Antibody variants against an ASCH domain-containing protein

The target is an ASCH domain-containing protein from Methanobrevibacter: MINLIKFNKKYYQSIIDGIKTQTLRTSNKRLLEDEIVKAIFPGTELELKIKITDIGYKQFKYLNEEDAMLEGYDSLDELKKDLLSIYPRLDNFDRLYYYRFKVVDDNA

The starting antibody Fv, with VH and VL each numbered sequentially: VH: QVQLVQSGAEVKKPGSSVKVSCKASGYDFGRNFIHWVRQAPGQGLEWIGVINTFDDYTAYNQKFKGRATITADKSTSTAYMELSSLRSEDTAVYYCARRGLHNGESDRRPGVWGQGTLVTVSS VL: QIQLTQSPSSLSASVGDRVTITCSASSSSDDMYWYQQKPGKAPKAWIYKTSNLYSGVPSRFSGSGSGTDYTLTISSLQPEDFATYYCQQAYNAQKTFGGGTKVEIK

A model of the two together, with the target as the first chain:
Amino acid sequence: MINLIKFNKKYYQSIIDGIKTQTLRTSNKRLLEDEIVKAIFPGTELELKIKITDIGYKQFKYLNEEDAMLEGYDSLDELKKDLLSIYPRLDNFDRLYYYRFKVVDDNA
Amino acid sequence: QVQLVQSGAEVKKPGSSVKVSCKASGYDFGRNFIHWVRQAPGQGLEWIGVINTFDDYTAYNQKFKGRATITADKSTSTAYMELSSLRSEDTAVYYCARRGLHNGESDRRPGVWGQGTLVTVSS
Amino acid sequence: QIQLTQSPSSLSASVGDRVTITCSASSSSDDMYWYQQKPGKAPKAWIYKTSNLYSGVPSRFSGSGSGTDYTLTISSLQPEDFATYYCQQAYNAQKTFGGGTKVEIK
């Protein structure tokens, strides 16, 4: 059985283009490094297979410009603004889980 | 520094079980993947499985599914691998290992392996 | 499961020789990892993601490849390079190793 990760459909094009290669979550998704998972986009029929290339966590205050780039944002300020719009009670010491990934073919 | 120290050598009879421990020090145990790999005398490396020590999520080599159990205890910073229904072909050195750090361009530190635990299965 | 075939299984070479070890996967791989193991010791991580050397690995080592075919090359063999080298695939959570290549110094 393959695990699922949900994405907002607005990220589909940036993911398939290789621009967005990280997702930040407020809860742990219980995944393994190198695990192949199915990215789904609720409200659509779209699916992608992605390989989890790195897993970790960091406090919100330690997000940096690299995180913004991997998330597909132009700047850290834009990333933090969007995160706070989704999670208005998020503070500097809150833990975020990062999952880095790439789109793959299921040839193995 | 960063170390993985394994339990000592064991001699076991066929049909019994063995549980090898792997104690971590010098890093945050609950943020890592611990792999188990074995090597029969004069042979190559064989992957057994992995545990995410943060949430205890595991995966196993199909060959060992049903016989191998990998666990972790965050309070003691120790991972365990238990192999049941032992056979003579299970005689090997068993290693725990942590994958190398390669986050960012400057972080190329190699992974850490335990010293190995010889398990001998003989009648 | 993806099977890895290393070639040759063993070789002898002189100090200063260029040595090439190959690792072929049964289906397309996206990256390859390499380990060095000396007798009586645990393996050491050597190369990650096909071509990147870990800290402390001499620059005479290099890795390359894509798809099903990967290589580890030693540009000028030194006495301390005698060891067994293993490739390892990581296309998914199921890990497999090649059978190893033993490098001996003449």

All structures and binding outcomes here are computed predictions, and none has been measured.

The first design combines VH Y57D + VL Y91W. VH Tyr57 lies against target Arg30, Leu31 and Leu32, and the VL Tyr91 backbone hydrogen-bonds to target Lys51. Is this variant predicted to bind worse than the start? Yes, far worse, and the start is kept. The variant cannot be placed reliably on the target. Either the new charge or the larger ring could be responsible.

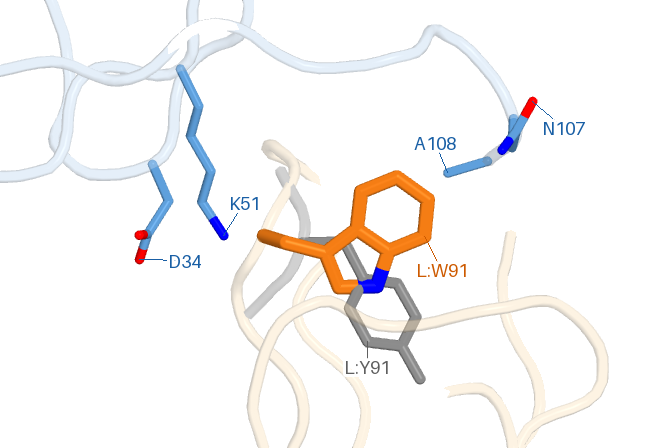
VL Y91W is overlaid on the earlier pose, with the old side chain gray, the new one orange, and target Asp34, Lys51, Asn107 and Ala108 blue. Dashes in these pictures mark polar contacts in a single prediction; the discussion ignores those that don't recur across predictions.

Could VH Y57N, which removes the same ring from target Arg30, Leu31 and Leu32, cost the binder some grip? No, the predicted grip stays about as before, and the start remains the best design so far. Asn57 still touches target Leu32 and hydrogen-bonds to the Arg30 backbone, while VH Phe54 gains contact with target Arg95. The hydrogen bond may offset the lost packing.

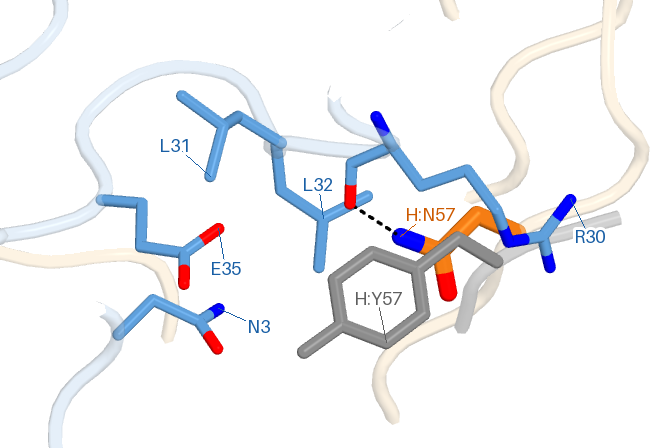
VH Y57N is shown with target Arg30, Leu31 and Leu32.

Consider VH F33W, which enlarges a ring resting on target Leu32 and Glu33. Does it raise, lower or preserve predicted binding? It lowers it sharply, so Phe33 stays. No dependable complex emerges, perhaps because tryptophan is too bulky for this spot.

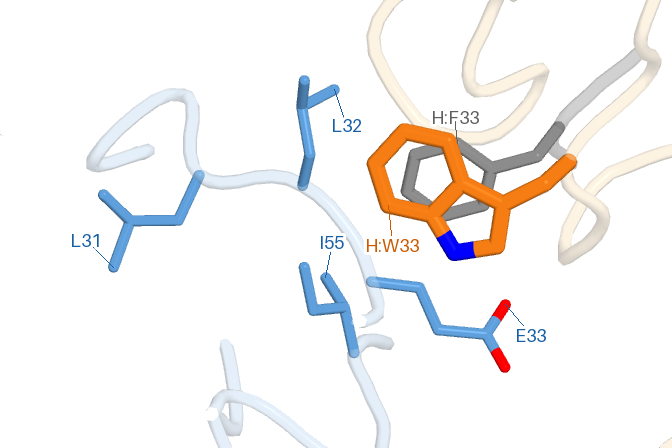
VH F33W is shown with target Leu31, Leu32, Glu33 and Ile55.

VH Asp55 hydrogen-bonds to target Asn28 and meets target Arg30 through packing and a backbone hydrogen bond. VL Ala93 bonds backbone to backbone with target Asp34. If the binder carried VH D55A + VL A93G, would its modelled binding get stronger? No, it would weaken greatly, and both edits are dropped. The binder's position becomes uncertain. Losing the carboxylate or loosening the VL loop could each contribute.

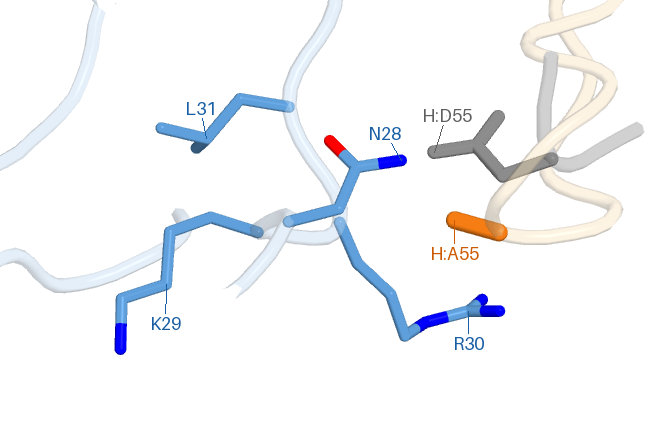
VH D55A is shown with target Asn28, Lys29, Arg30 and Leu31.

VH Ser106 has no lasting contact with the target, while the VL Ala90 backbone hydrogen-bonds to target Lys51. Is the VH S106D + VL A90T variant expected to bind worse? No, better, and it becomes the best design so far. Asp106 makes no consistent contact either, and Thr90 keeps the Lys51 bond. VH Phe54 gains contact with target Arg95, while VH Arg31 loses a hydrogen bond to target Tyr57, and VH Asp55 and Arg99 lose some packing. These shifts do not explain the gain, and neither edit can be credited alone.

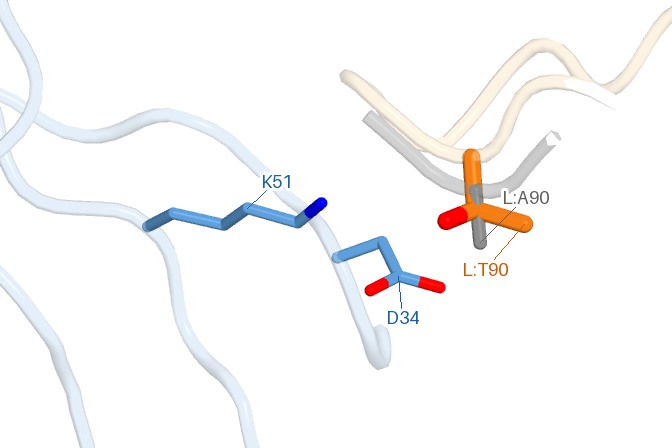
VL A90T is shown with target Asp34 and Lys51.

VH Y57F takes the hydroxyl off the ring lying along target Arg30, Leu31 and Leu32. Could that cost the binder some grip? Yes, the predicted grip loosens, so Tyr57 stays. Phe57 touches target Arg30 and Leu32 but no longer Leu31. Since asparagine is tolerated here, the position seems to favor an uncharged polar group over a bare ring.

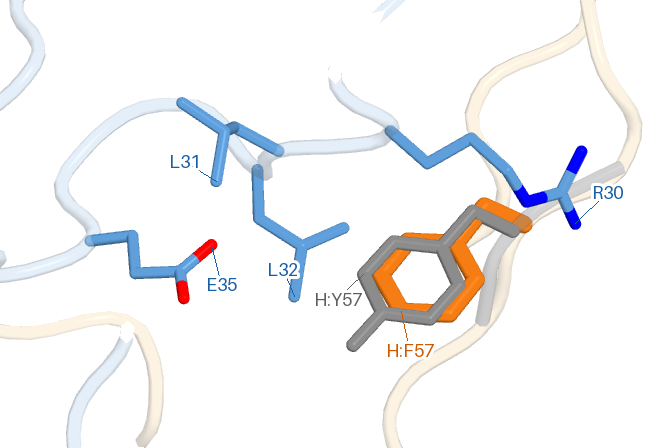
VH Y57F is shown with target Arg30, Leu31, Leu32 and Glu35.

Consider VL T90V, at the residue whose backbone bonds to target Lys51. Does it raise, lower or preserve computed binding? It lowers it, and Thr90 is kept. Val90 leans on target Asp34 and loses the Lys51 bond, and VL Tyr91 loses a hydrogen bond to the backbone of target Asp105. Valine is close to threonine in shape, so the hydroxyl probably suits these charged surroundings better than a methyl does.

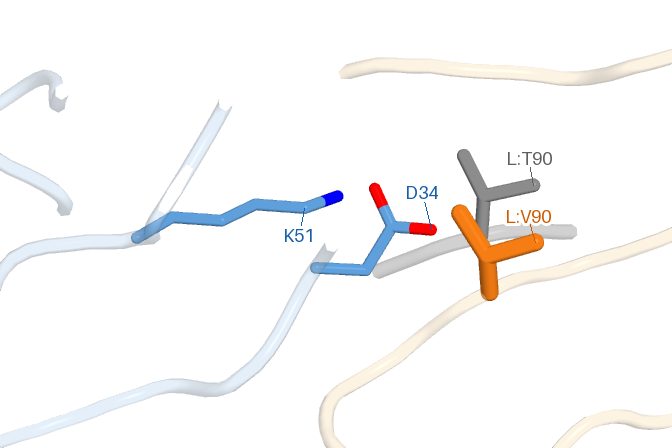
VL T90V is shown with target Asp34 and Lys51.

In the best design so far, VL Ala93 only grazes the target from Leu32 to Glu35. If the binder carried VL A93G alone, would its predicted binding get stronger? No, it would weaken greatly, so Ala93 stays. Gly93 bonds backbone to backbone with target Asp34, and some new packing appears elsewhere. However, VL Thr90 and Tyr91 lose their bonds to target Lys51 and Asp105 respectively, and VL Lys95 stops packing against Asp34. Glycine's flexibility may unsettle the whole CDR-L3 loop.

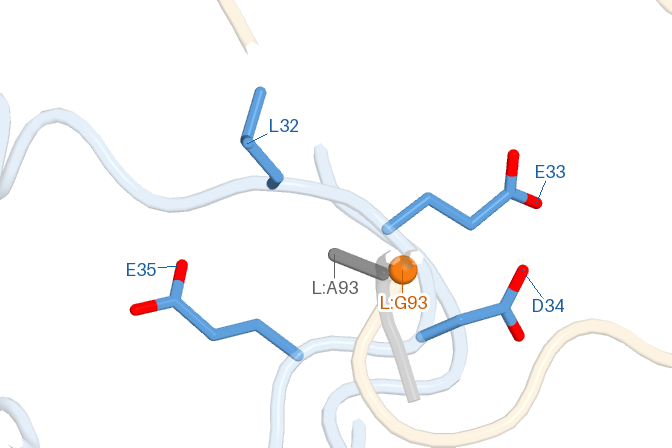
VL A93G is shown with target Leu32, Glu33, Asp34 and Glu35.

VH Phe33 now rests against target Leu32, Glu33 and Ile55. Is the VH F33M variant predicted to bind worse? No, better, and the edit is carried forward. Met33 keeps the Leu32 and Glu33 contacts. VH Val50 now touches target Leu32, VH Asn52 hydrogen-bonds to the target Leu31 backbone, and VH Asp55 settles against target Arg30 again, though VH Phe54 leaves target Arg95. A slimmer, flexible side chain may let its neighbors sit closer, which also fits the poor result with tryptophan.

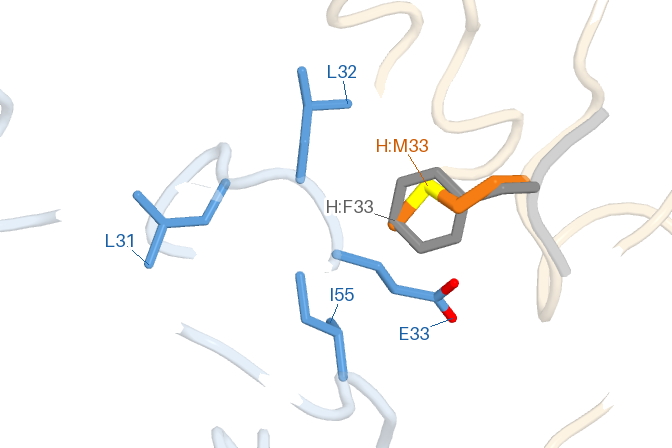
VH F33M is shown with target Leu31, Leu32, Glu33 and Ile55.

VH D55N + VL D30Y removes two negative charges. VH Asp55 holds target Asn28 and Arg30, and VL Asp30 forms salt bridges with target Lys51 and Lys102. Could the pair cost the binder some grip? Yes, the modelled grip loosens severely, and both aspartates stay. No trustworthy arrangement of the complex is found. Losing charge beside basic target residues is a plausible cause, but the two effects cannot be separated.

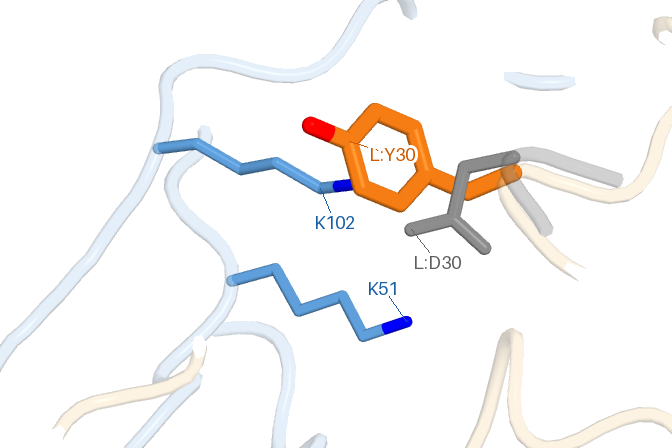
VL D30Y is overlaid on the earlier pose, with target Lys51 and Lys102.

Consider VH N52G + VL S28Y. VH Asn52 bonds to the backbone of target Leu31, and the VL Ser28 backbone bonds to target Asn107. Does the pair raise, lower or preserve predicted binding? It lowers it greatly and is set aside. Gly52 has no stable contact, and Tyr28 rests on target Ala108. Despite some added packing elsewhere, VL Tyr91 loses its bonds to target Lys51 and Asp105, and VL Ala93 its bond to target Asp34. Whichever edit is responsible, the packing seems a poor trade for those hydrogen bonds.

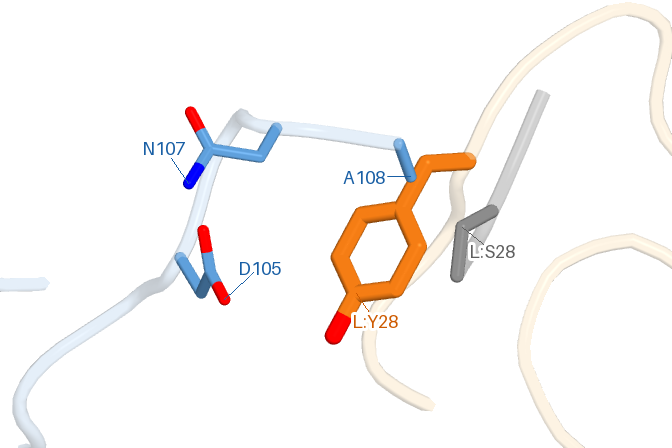
VL S28Y is shown with target Asp105, Asn107 and Ala108.

VH Asp55 bonds to target Asn28 and Arg30, whereas VL Ser27 just brushes target Asn107. If the binder carried VH D55P + VL S27G, would its computed binding get stronger? No, it would be far weaker, and neither edit is kept. The binder has no reliable placement. Proline lacks both the carboxylate and a backbone NH, making it the likelier cause, though it is not tested alone.

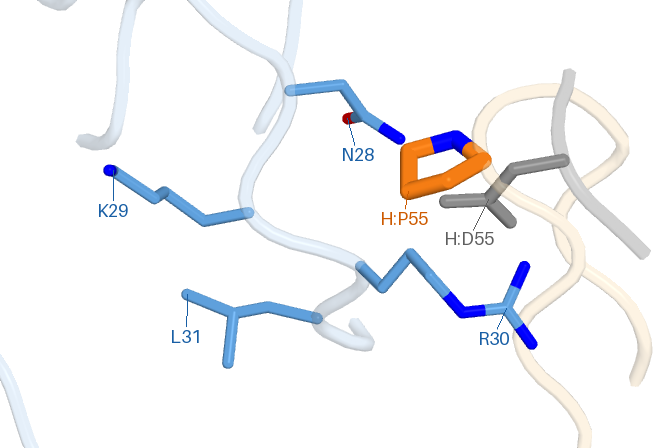
VH D55P is overlaid on the earlier pose, with target Asn28, Lys29, Arg30 and Leu31.

VL Asn92 lightly touches target Asp34 and Ile36, and VL Ala93 currently shares a backbone hydrogen bond with Asp34. Is the VL N92T + VL A93V variant expected to bind worse? No, better, and it becomes the best design so far. Thr92 stays at the fringe, while Val93 keeps the bond and reaches target Leu32 and Glu35. VL Tyr91 also gains contact with target Ile36. Valine may fill space that alanine leaves open, although Thr92 could contribute by shaping the loop.

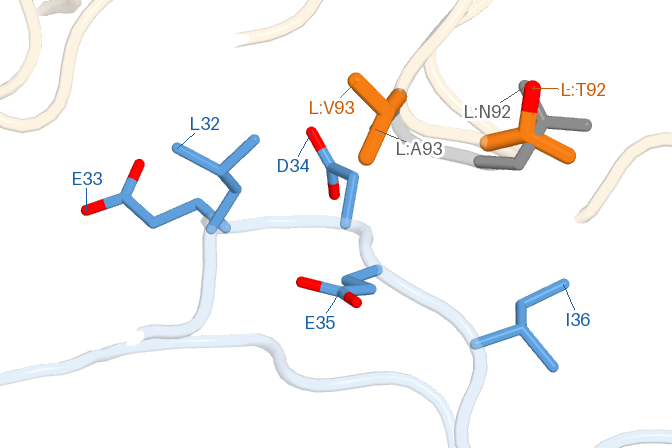
VL N92T + VL A93V is shown with the target stretch from Leu32 to Ile36.

VH D55G removes the side chain that meets target Asn28 and Arg30. Could this edit alone cost the binder some grip? Yes, the predicted grip loosens drastically, so Asp55 stays. Gly55 makes no lasting contact, and the binder adopts a different pose. This suggests that the aspartate helps anchor the binder's orientation.

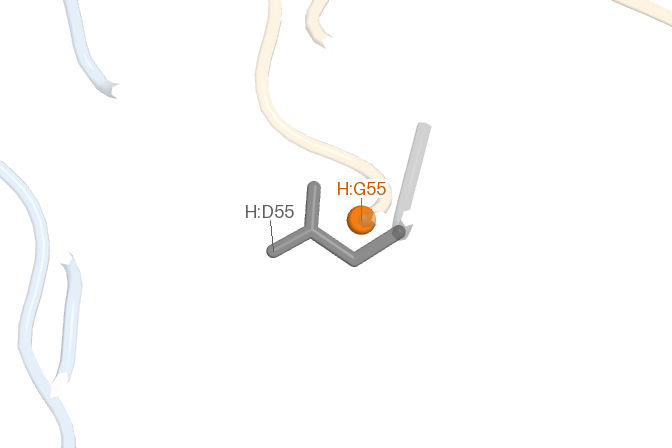
VH D55G is shown with the old binder overlaid on the new pose and no target residue near enough to draw.

Consider VH D55G + VL T92S, which pairs that same edit beside target Asn28 and Arg30 with a smaller residue where VL Thr92 skims target Asp34 and Ile36. Does it raise, lower or preserve modelled binding? It lowers it far below the best design so far, and both edits are dropped. The complex is too uncertain to read contacts from, and serine apparently cannot make up for the missing aspartate.

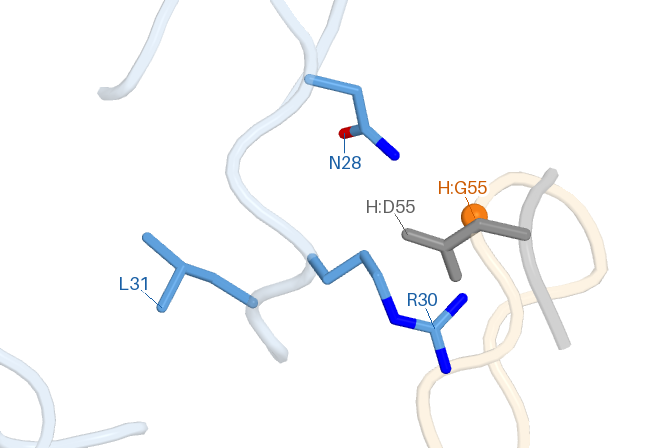
VH D55G is overlaid on the earlier pose, with target Asn28, Arg30 and Leu31.

VH Met33 sits against target Leu32 and Glu33, and VH Asp55 engages target Asn28 and Arg30. If the binder carried VH M33F + VH D55N, would its predicted binding get stronger? No, it would weaken greatly, and neither edit is adopted. No convincing placement emerges. Phenylalanine reverses an earlier gain, and asparagine may be a poor stand-in for a charged residue beside target Arg30, but each edit's share is unknown.

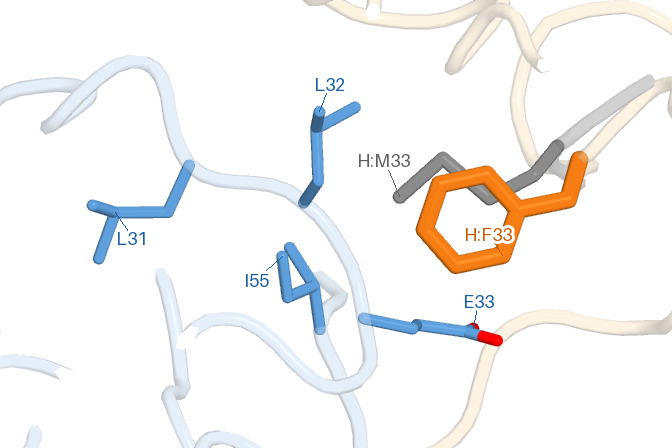
VH M33F is overlaid on the earlier pose, with target Leu31, Leu32, Glu33 and Ile55.

The best design overall carries VH F33M + VH S106D + VL A90T + VL N92T + VL A93V. Its interface is modelled with confidence, and it is predicted to bind far better than the start.

Its sequence: VH: QVQLVQSGAEVKKPGSSVKVSCKASGYDFGRNMIHWVRQAPGQGLEWIGVINTFDDYTAYNQKFKGRATITADKSTSTAYMELSSLRSEDTAVYYCARRGLHNGEDDRRPGVWGQGTLVTVSS VL: QIQLTQSPSSLSASVGDRVTITCSASSSSDDMYWYQQKPGKAPKAWIYKTSNLYSGVPSRFSGSGSGTDYTLTISSLQPEDFATYYCQQTYTVQKTFGGGTKVEIK

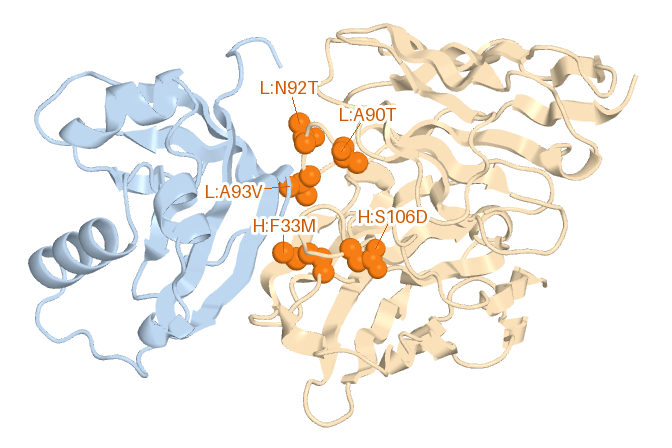
The final complex shows the target in pale blue and the binder in pale orange, with side chains that differ from the start as orange spheres.

The predictions favor a binder that covers the target from Asn28 to Ile36. Target Leu32 is surrounded by VH Met33, Val50 and Tyr57 and VL Val93. Flexible methionine does better than an aromatic ring at VH 33, and tyrosine or asparagine is preferred at VH 57. VH Asp55 holds target Asn28 and Arg30, and every design replacing it fares far worse, although only glycine is tested alone. Nearby, VH Asn52 bonds to the target Leu31 backbone, and VH Arg31 and Phe54 lie against target Tyr57.

The favored designs also match charges, with VH Arg99 facing target Glu33, VL Lys95 facing target Asp34, and VL Asp30 facing target Lys51 and Lys102. In CDR-L3, they have a small polar threonine at VL 90, tyrosine at VL 91 against target Ile36 and Val104, and a compact hydrophobic residue at VL 93, with backbone bonds to target Lys51 and Asp34 intact. The predictions argue against replacing VH Asp55, and against tryptophan at VH 33, phenylalanine at VH 57, valine at VL 90 and glycine at VL 93.